# Antibody Fv designs against a DUF4160 protein

The starting design is an antibody Fv that sits mainly on the C-terminal helix and tail of a DUF4160 domain-containing protein from Alphaproteobacteria. All structures and binding outcomes here are predicted, not measured.

Target: MMTTVTQIGKIKISVYADDHNPPHFHVASPEAVAIVRIRDVVVIGGDEAHAHVKVAIEWAKRHRERIALVWIEMNG

Starting design: VH: EVQLLQSGAELVRPGALVKLSCKASGFSIDDIINHWVKQRPEQGLEWFGWITALLDLIIYDPKFQGKASITADTSSNTAYLQLSSLTSEDTAVYYCAGQLFGQHKIEYWGQGTSVTVSS VL: DVLMTQTPLSLPVSLGDQASISCRSSQSLLSSYGNNRLEWYLQKPGQSPKLLIYKASNRFSGVPDRFSGSGSGTDFTLKISRVEAEDLGVYYCFQSLHLPYTFGGGTKLEIK

Here is the predicted structure of the unmutated complex.
Amino acid sequence: MMTTVTQIGKIKISVYADDHNPPHFHVASPEAVAIVRIRDVVVIGGDEAHAHVKVAIEWAKRHRERIALVWIEMNG
Amino acid sequence: EVQLLQSGAELVRPGALVKLSCKASGFSIDDIINHWVKQRPEQGLEWFGWITALLDLIIYDPKFQGKASITADTSSNTAYLQLSSLTSEDTAVYYCAGQLFGQHKIEYWGQGTSVTVSS
Amino acid sequence: DVLMTQTPLSLPVSLGDQASISCRSSQSLLSSYGNNRLEWYLQKPGQSPKLLIYKASNRFSGVPDRFSGSGSGTDFTLKISRVEAEDLGVYYCFQSLHLPYTFGGGTKLEIK
Repeated sequence: MMTTVTQIGKIKISVYADDHNPPHFHVASPEAVAIVRIRDVVVIGGDEAHAHVKVAIEWAKRHRERIALVWIEMNG
Repeated sequence: EVQLLQSGAELVRPGALVKLSCKASGFSIDDIINHWVKQRPEQGLEWFGWITALLDLIIYDPKFQGKASITADTSSNTAYLQLSSLTSEDTAVYYCAGQLFGQHKIEYWGQGTSVTVSS
Repeated sequence: DVLMTQTPLSLPVSLGDQASISCRSSQSLLSSYGNNRLEWYLQKPGQSPKLLIYKASNRFSGVPDRFSGSGSGTDFTLKISRVEAEDLGVYYCFQSLHLPYTFGGGTKLEIK
């Protein structure tokens, strides 16, 4: 089960029901993927240096509460 | 052995501040959403906020922002509720309650803490 | 805020009767994942609330099978097939989909 929280052009920010500890979200685009810890918006896997991931991180820092609430709705 | 144990009854004056505690035993406070619920004398239940330390997120009912401050201390495995600028409207029993992640249910309830605001 | 309306406010019964309590919400409680975020709690005098039913129809562990929950969306029902003395108290419905979360006003189950 996956929910797309938002999409910025071709960059998707998504939350999955299959939760690995710690709570995290996924960034995916045609060019890059990353896994990001929700608590502090820190990349814990994937291509942190890619421009698409940096765009997603900037958005996520401003909308962390929204991502966390989606995660809670799915995994809470 | 799994429980939420709340601090003892409080008798306080209007305008004062009180801090209530809710200690988890048998599980980590990081494993729950910790809800807070108010019940005025002979009245129904009113949810007013929760905290999840794992996500570093606190949500309040807007009616309680400024009145209530919810915190958690993972090292002592304890959640806290601070009530400020107390009035007679704050006289109530305050419950902390726990929802394990992945369960979508509030299954653990503390025994409640009675707060009496006496002029 | 989602308004949760319980009926009746007071439900006098004889032991062994069937009891039925209604809860209606001002907004749908059906999540995008297909479950209703509606719970039922019982509060006995002098005690904390205790969970009976979650996701509208799932009986919590240790809750007798004479309790059943039903409904979807905005209209929910709790039934007790044969009331026992230990079932007396105040029943609350609770929604956990829309912030702020809200309780119904309660239904007092009491002896005639």

Numbering is sequential along each chain. Heavy-chain CDR-H2 covers the target's helix, with Leu55 against target Pro23, Ile38, Trp71 and Ile72. CDR-H3 hydrogen-bonds to the backbone of target Asn75 and Gly76, and light-chain Tyr33 rests on target Met1, Glu73 and Met74. Each design is made from and compared with the best so far, called the reference.

## Design 1

If the binder takes on heavy-chain D56Y and light-chain R37Y, its engagement with the target will likely be impaired. In the reference, heavy-chain Asp56 lies against target Arg39 and makes a backbone hydrogen bond with target Arg64, while light-chain Arg37 bonds to the backbone of target Glu73. The variant has no reliable pose, but losing an acid beside arginines could plausibly hurt.

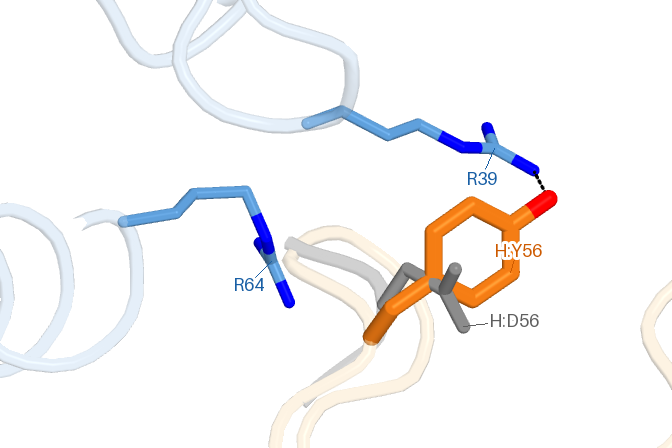
Heavy-chain D56Y near target Arg39 and Arg64, with the old side chain gray, the new one orange and target residues blue. The close-ups each come from a single predicted structure, whose polar contacts are dashed; the text counts only contacts that most of the models share.

## Design 2

Heavy-chain L55V and G102T with light-chain Y33V are thought to leave the binder far less able to bind. The substitutions shorten heavy-chain Leu55 in its hydrophobic patch, add a branch to the glycine that bonds with the target's tail, and remove the light-chain ring from target Met1 and Met74. The model cannot place this variant with confidence, so the cause stays open.

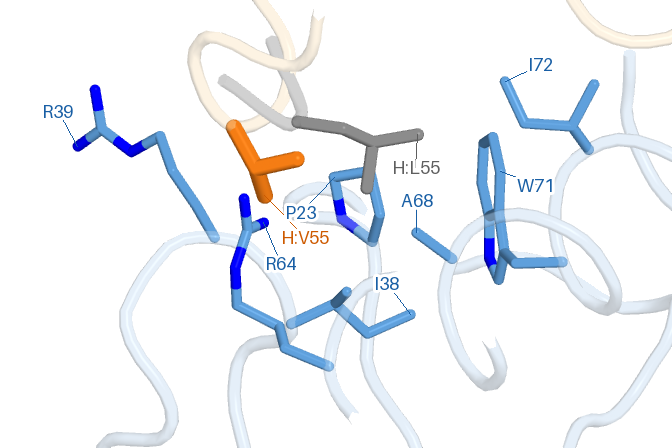
Heavy-chain L55V, laid onto the earlier design's pose, near target Pro23, Ile38, Trp71 and Ile72.

## Design 3

The predicted binding call for heavy-chain L54P and F101S with light-chain Y33L is a loss. Heavy-chain Leu54 normally meets target Pro23, and Phe101 meets target Trp71. Removing aromatic rings from both chains may cost packing, and proline may strain CDR-H2, but there is no dependable pose to check.

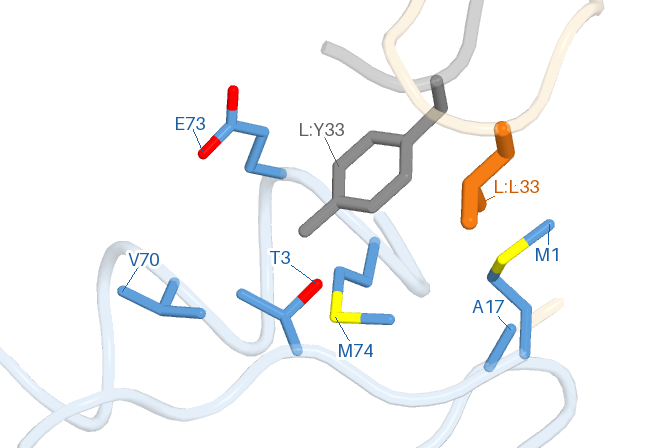
Light-chain Y33L near target Met1, Thr3, Glu73 and Met74.

## Design 4

Under light-chain S32R, the predicted affinity moves upward. The serine only grazes target Glu73, whereas the longer, positively charged arginine forms a salt bridge with it, the likely source of the gain. Heavy-chain Gln99 and His104 also pick up hydrogen bonds to the backbone of target Gly76 and Met74, respectively. This design becomes the reference.

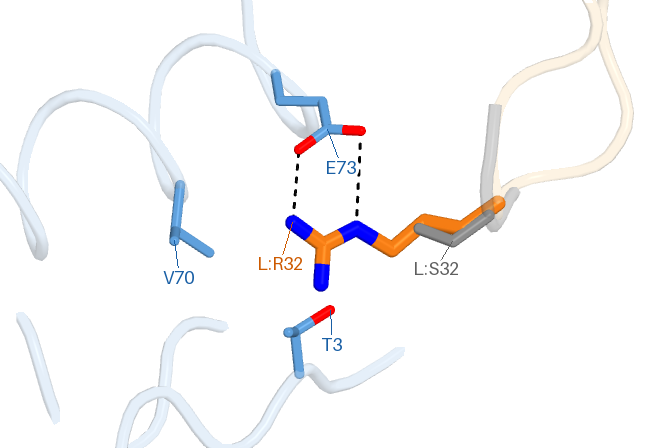
Light-chain S32R near target Thr3, Val70 and Glu73.

## Design 5

With heavy-chain L54Y and L57F, engagement will likely be severely impaired. Both rings touch more of the target: the tyrosine adds target Pro22 and Arg39, and the phenylalanine adds target Ala68. However, heavy-chain Ala53 loses its backbone bond with target Arg39, heavy-chain Leu55 leaves target Trp71, and heavy-chain Gln103 lets go of target Gly76. The extra bulk may unseat its neighbours.

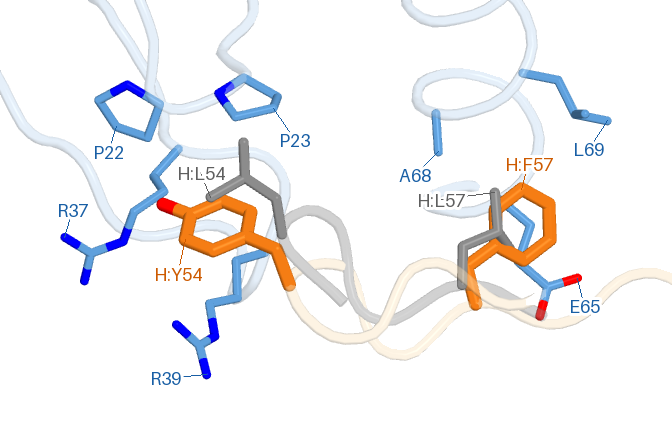
Heavy-chain L54Y and L57F near target Pro22, Pro23, Arg39, Glu65, Ala68 and Leu69.

## Design 6

The heavy-chain D31E and L54Y variant is thought to be much less able to bind. Heavy-chain Asp31 only brushes target Asn21, and glutamate finds no lasting partner. The tyrosine sits as in design 5, and the same heavy-chain Ala53, Leu55 and Gln103 contacts disappear. That repetition points to L54Y, although it is never tested alone.

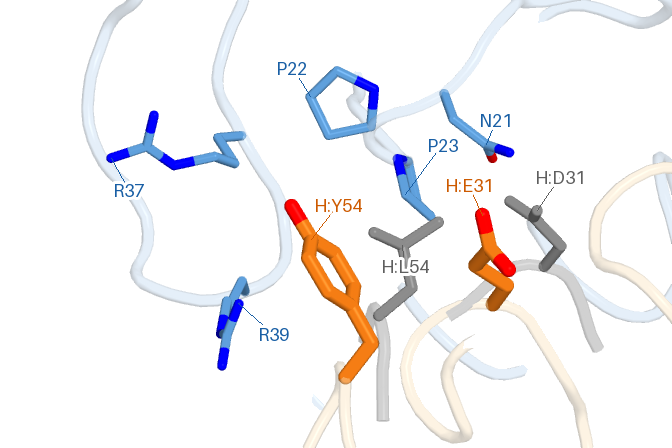
Heavy-chain L54Y and D31E near target Asn21, Pro22, Pro23 and Arg39.

## Design 7

The computed binding call for heavy-chain F101Y with light-chain Y33F is a gain. Heavy-chain Tyr101 stays on target Trp71, with less contact to target Ile72 in this model. Light-chain Phe33 keeps target Met1, Glu73 and Met74, and trades a hydrogen bond with target Thr3 for packing. Light-chain Leu99 settles on target Leu69, while heavy-chain Gln99 loses its bond to target Gly76.

A plain ring may suit the methionine-rich patch, but neither substitution can be credited alone. Both carry forward into the reference.

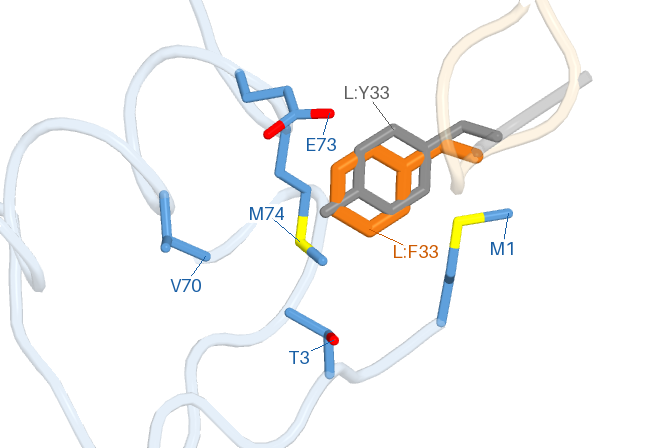
Light-chain Y33F near target Met1, Thr3, Glu73 and Met74.

## Design 8

Under heavy-chain T52S, L57V and I106V, the modelled affinity rises. Each side chain gets smaller. Position 52 gives up a faint contact with target Ile72, position 57 goes from packing against target Glu65 and Leu69 to skimming the helix, and position 106 has no stable target contact either way. The contacts do not explain the gain, though relief of crowding is possible. This design becomes the reference.

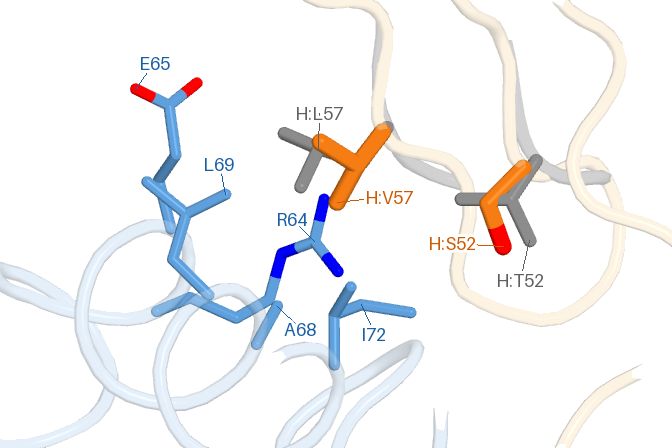
Heavy-chain L57V and T52S near target Arg64, Glu65, Ala68, Leu69 and Ile72.

## Design 9

If the binder takes on heavy-chain L55I, I59Y and G102T, its engagement will likely be greatly impaired. Isoleucine keeps the leucine's contacts except target Ala68, and threonine keeps the glycine's backbone bonds. Tyrosine, however, abandons target Glu65 and Leu69, suggesting that a compact aliphatic group fits there better. Heavy-chain Ile33 also slips off target Ile72, and heavy-chain His104 stops packing against target Met74. The blame cannot be divided.

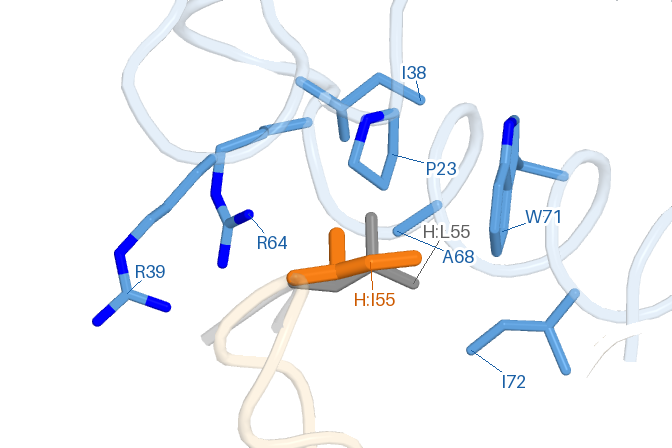
Heavy-chain L55I near target Pro23, Ile38, Ala68, Trp71 and Ile72.

## Design 10

The heavy-chain L100R variant is thought to be about as able to bind as the reference. Leucine and arginine both merely graze target Gly76, so the side chain probably matters little to the interface. The substitution is not kept.

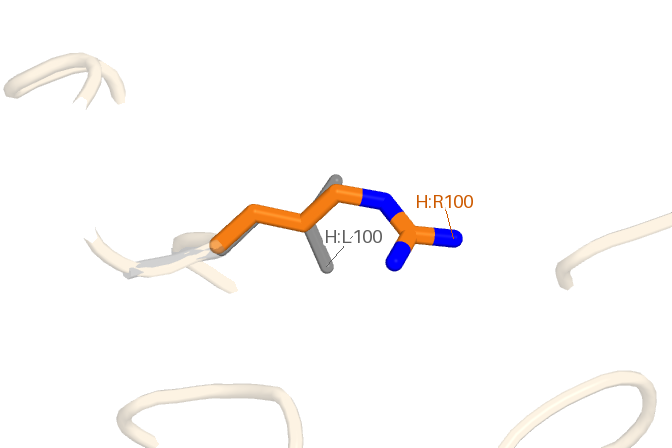
Heavy-chain L100R, with no target residue close enough to be drawn.

## Design 11

The predicted call for heavy-chain L54W with H104S is a large loss. Tryptophan keeps target Pro23 and reaches target Asn21 and Trp71, but loses the backbone bond with target Arg39. Serine still bonds to target Gly76, yet gives up the histidine's packing along the tail and its bond to target Met74. Heavy-chain Gln103 and light-chain Arg37 lose hydrogen bonds too. One side chain may be too large and the other too small.

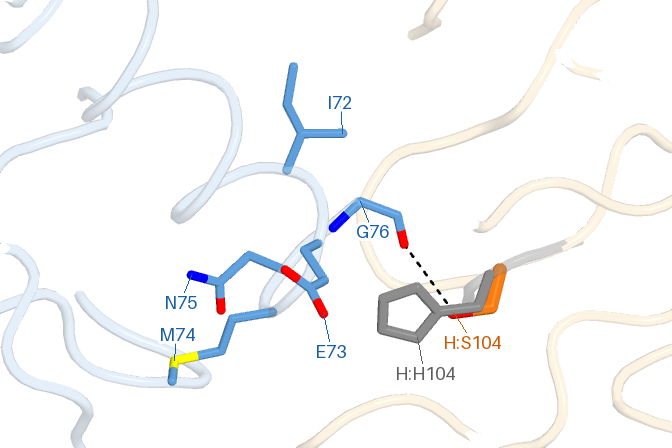
Heavy-chain H104S near target Met74, Asn75 and Gly76.

## Design 12

Under heavy-chain H104N, the expected affinity moves downward. Asparagine retains only the backbone-to-backbone bond with target Gly76. The histidine's packing along target Met74 to Gly76 and its side-chain hydrogen bonds are gone, and light-chain Leu97 leaves target Glu73. This single substitution suggests that polarity alone cannot replace the imidazole ring.

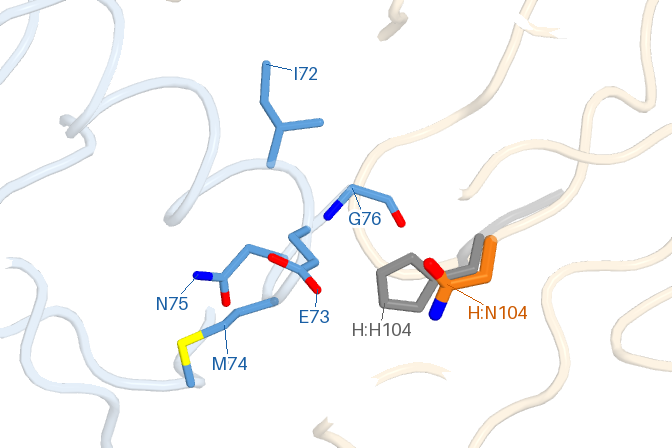
Heavy-chain H104N near target Met74, Asn75 and Gly76.

## Design 13

With heavy-chain L55V and light-chain F33K, engagement will likely be sharply impaired. Valine keeps all the leucine's partners. Lysine bonds to the backbone of target Met74 but forfeits the ring's packing against target Met1, Thr3, Glu73 and Met74, probably a poor trade on a largely nonpolar patch. Heavy-chain Asp56, Ile59 and Gln103 also lose contacts, and L55V may share the blame.

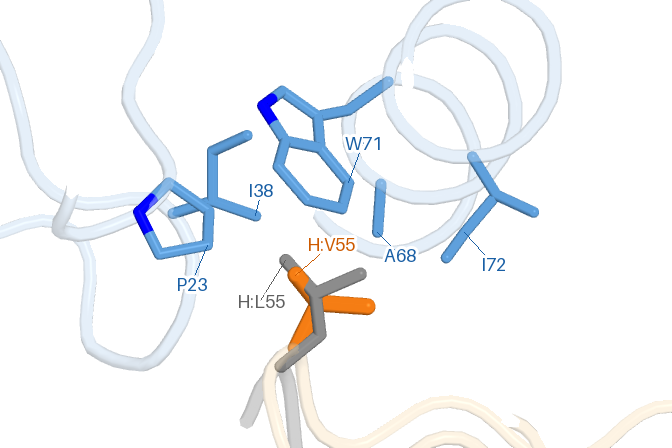
Heavy-chain L55V near target Pro23, Ile38, Ala68, Trp71 and Ile72.

## Design 14

Heavy-chain Y101W and G102L with light-chain L99I are thought to leave the binder far less able to bind. Tryptophan stays on target Trp71 but swaps target Ile72 for Gly76. Heavy-chain Leu102 packs against target Asn75 while losing the backbone bond with target Gly76, and light-chain Ile99 still meets target Leu69. Heavy-chain His104 loses its hold on target Met74, so the added bulk may be disturbing the tail.

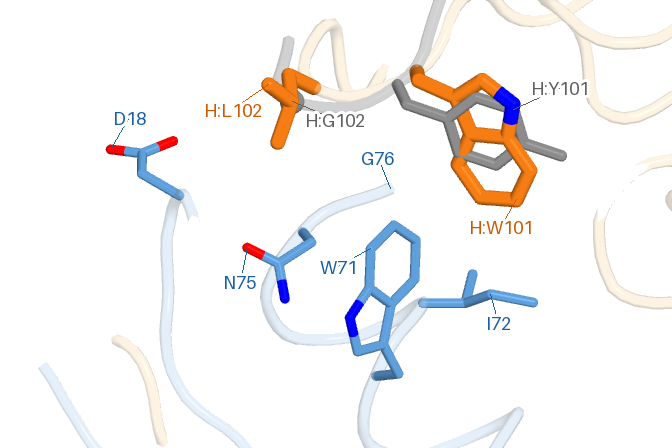
Heavy-chain Y101W and G102L near target Trp71, Ile72, Asn75 and Gly76.

## Design 15

The computed call for heavy-chain Y101W alone is a large loss. Tryptophan keeps the tyrosine's contacts with target Trp71 and Ile72 and adds target Gly76, while light-chain Leu97 comes off target Glu73. These changes hardly explain so large a drop, though the double ring may be too big. This substitution could account for much of the result in design 14.

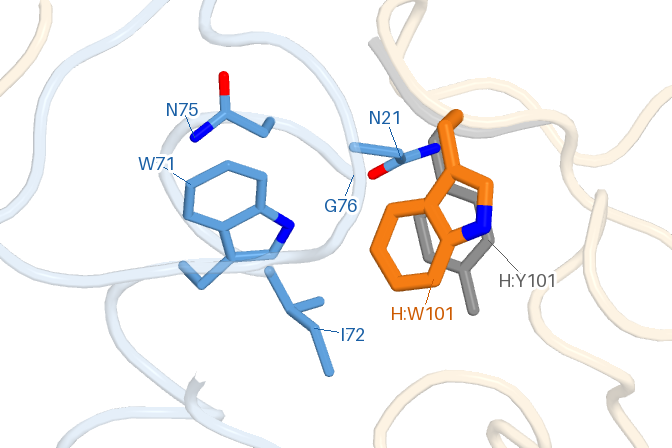
Heavy-chain Y101W near target Trp71, Ile72 and Gly76.

## Design 16

Under heavy-chain W50M, the predicted affinity barely moves. Tryptophan packs against target Leu69 and Ile72, whereas methionine only brushes them. Close packing here seems dispensable, perhaps because other binder residues cover the same pair. The reference keeps tryptophan.

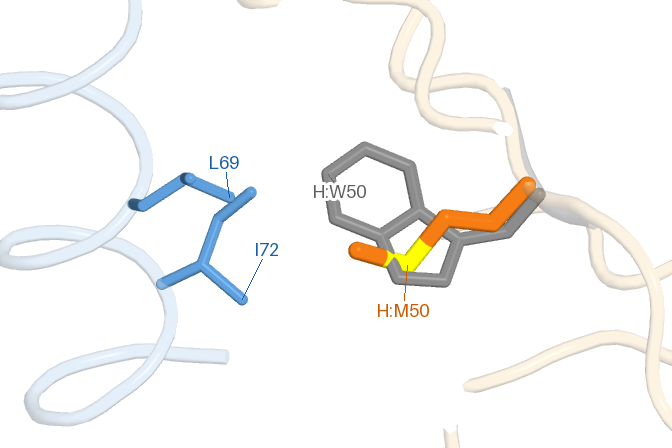
Heavy-chain W50M near target Leu69 and Ile72.

## Design 17

If the binder takes on heavy-chain A53P and H104F with light-chain R37M, its engagement will likely be impaired. Proline preserves the backbone bond with target Arg39. Phenylalanine packs along the tail as histidine does, but cannot make its side-chain hydrogen bonds, and methionine drops the arginine's bond to the backbone of target Glu73. Light-chain Leu97 also leaves that glutamate. The missing hydrogen bonds are a plausible cause, though no substitution is isolated.

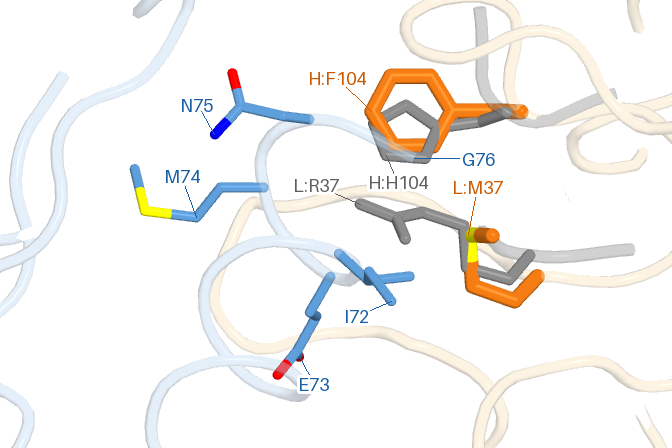
Heavy-chain H104F and light-chain R37M near target Glu73, Met74, Asn75 and Gly76.

## The best design

Design 8 is the best overall, with a confidently modelled interface and far better predicted binding than the start. It carries heavy-chain T52S, L57V, F101Y and I106V, and light-chain S32R and Y33F.

Final design: VH: EVQLLQSGAELVRPGALVKLSCKASGFSIDDIINHWVKQRPEQGLEWFGWISALLDVIIYDPKFQGKASITADTSSNTAYLQLSSLTSEDTAVYYCAGQLYGQHKVEYWGQGTSVTVSS VL: DVLMTQTPLSLPVSLGDQASISCRSSQSLLSRFGNNRLEWYLQKPGQSPKLLIYKASNRFSGVPDRFSGSGSGTDFTLKISRVEAEDLGVYYCFQSLHLPYTFGGGTKLEIK

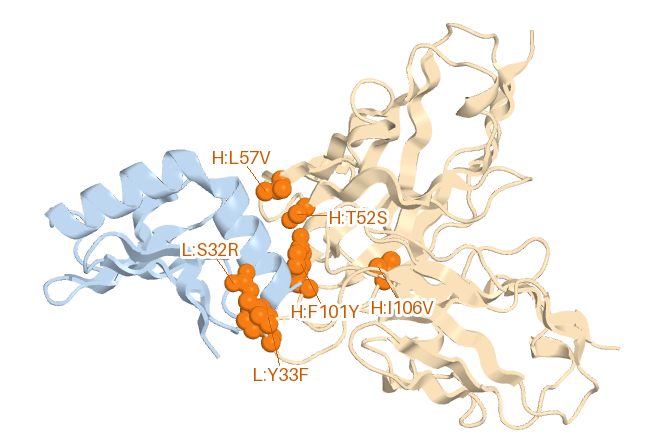
The final complex, with the target pale blue, the binder pale orange and side chains that differ from the start as orange spheres.

## What this target wants

The predictions favor a positive charge at light-chain position 32 to pair with target Glu73, and histidine at heavy-chain position 104 to both pack against and hydrogen-bond to the target's tail. They favor a single aromatic ring, rather than tryptophan, at heavy-chain position 101 against target Trp71. Each preference has support from a single substitution.

Combined substitutions give softer guidance. In the heavy chain, the predictions favor Leu54, Leu55 and Ile59 on the nonpolar surface around target Pro23 and the helix, Asp56 beside target Arg39, a small residue at position 57, and Gly102 along the tail. In the light chain, they favor Phe33 on the target's methionines and Arg37 at the backbone of target Glu73.

Heavy-chain positions 50 and 100 tolerate the replacements tried. The changes to avoid are bulky rings at heavy-chain positions 54 and 59, any added side chain at heavy-chain position 102, and nonaromatic residues at light-chain position 33. Extra contact does not by itself improve predicted binding, particularly when backbone hydrogen bonds are lost along the way.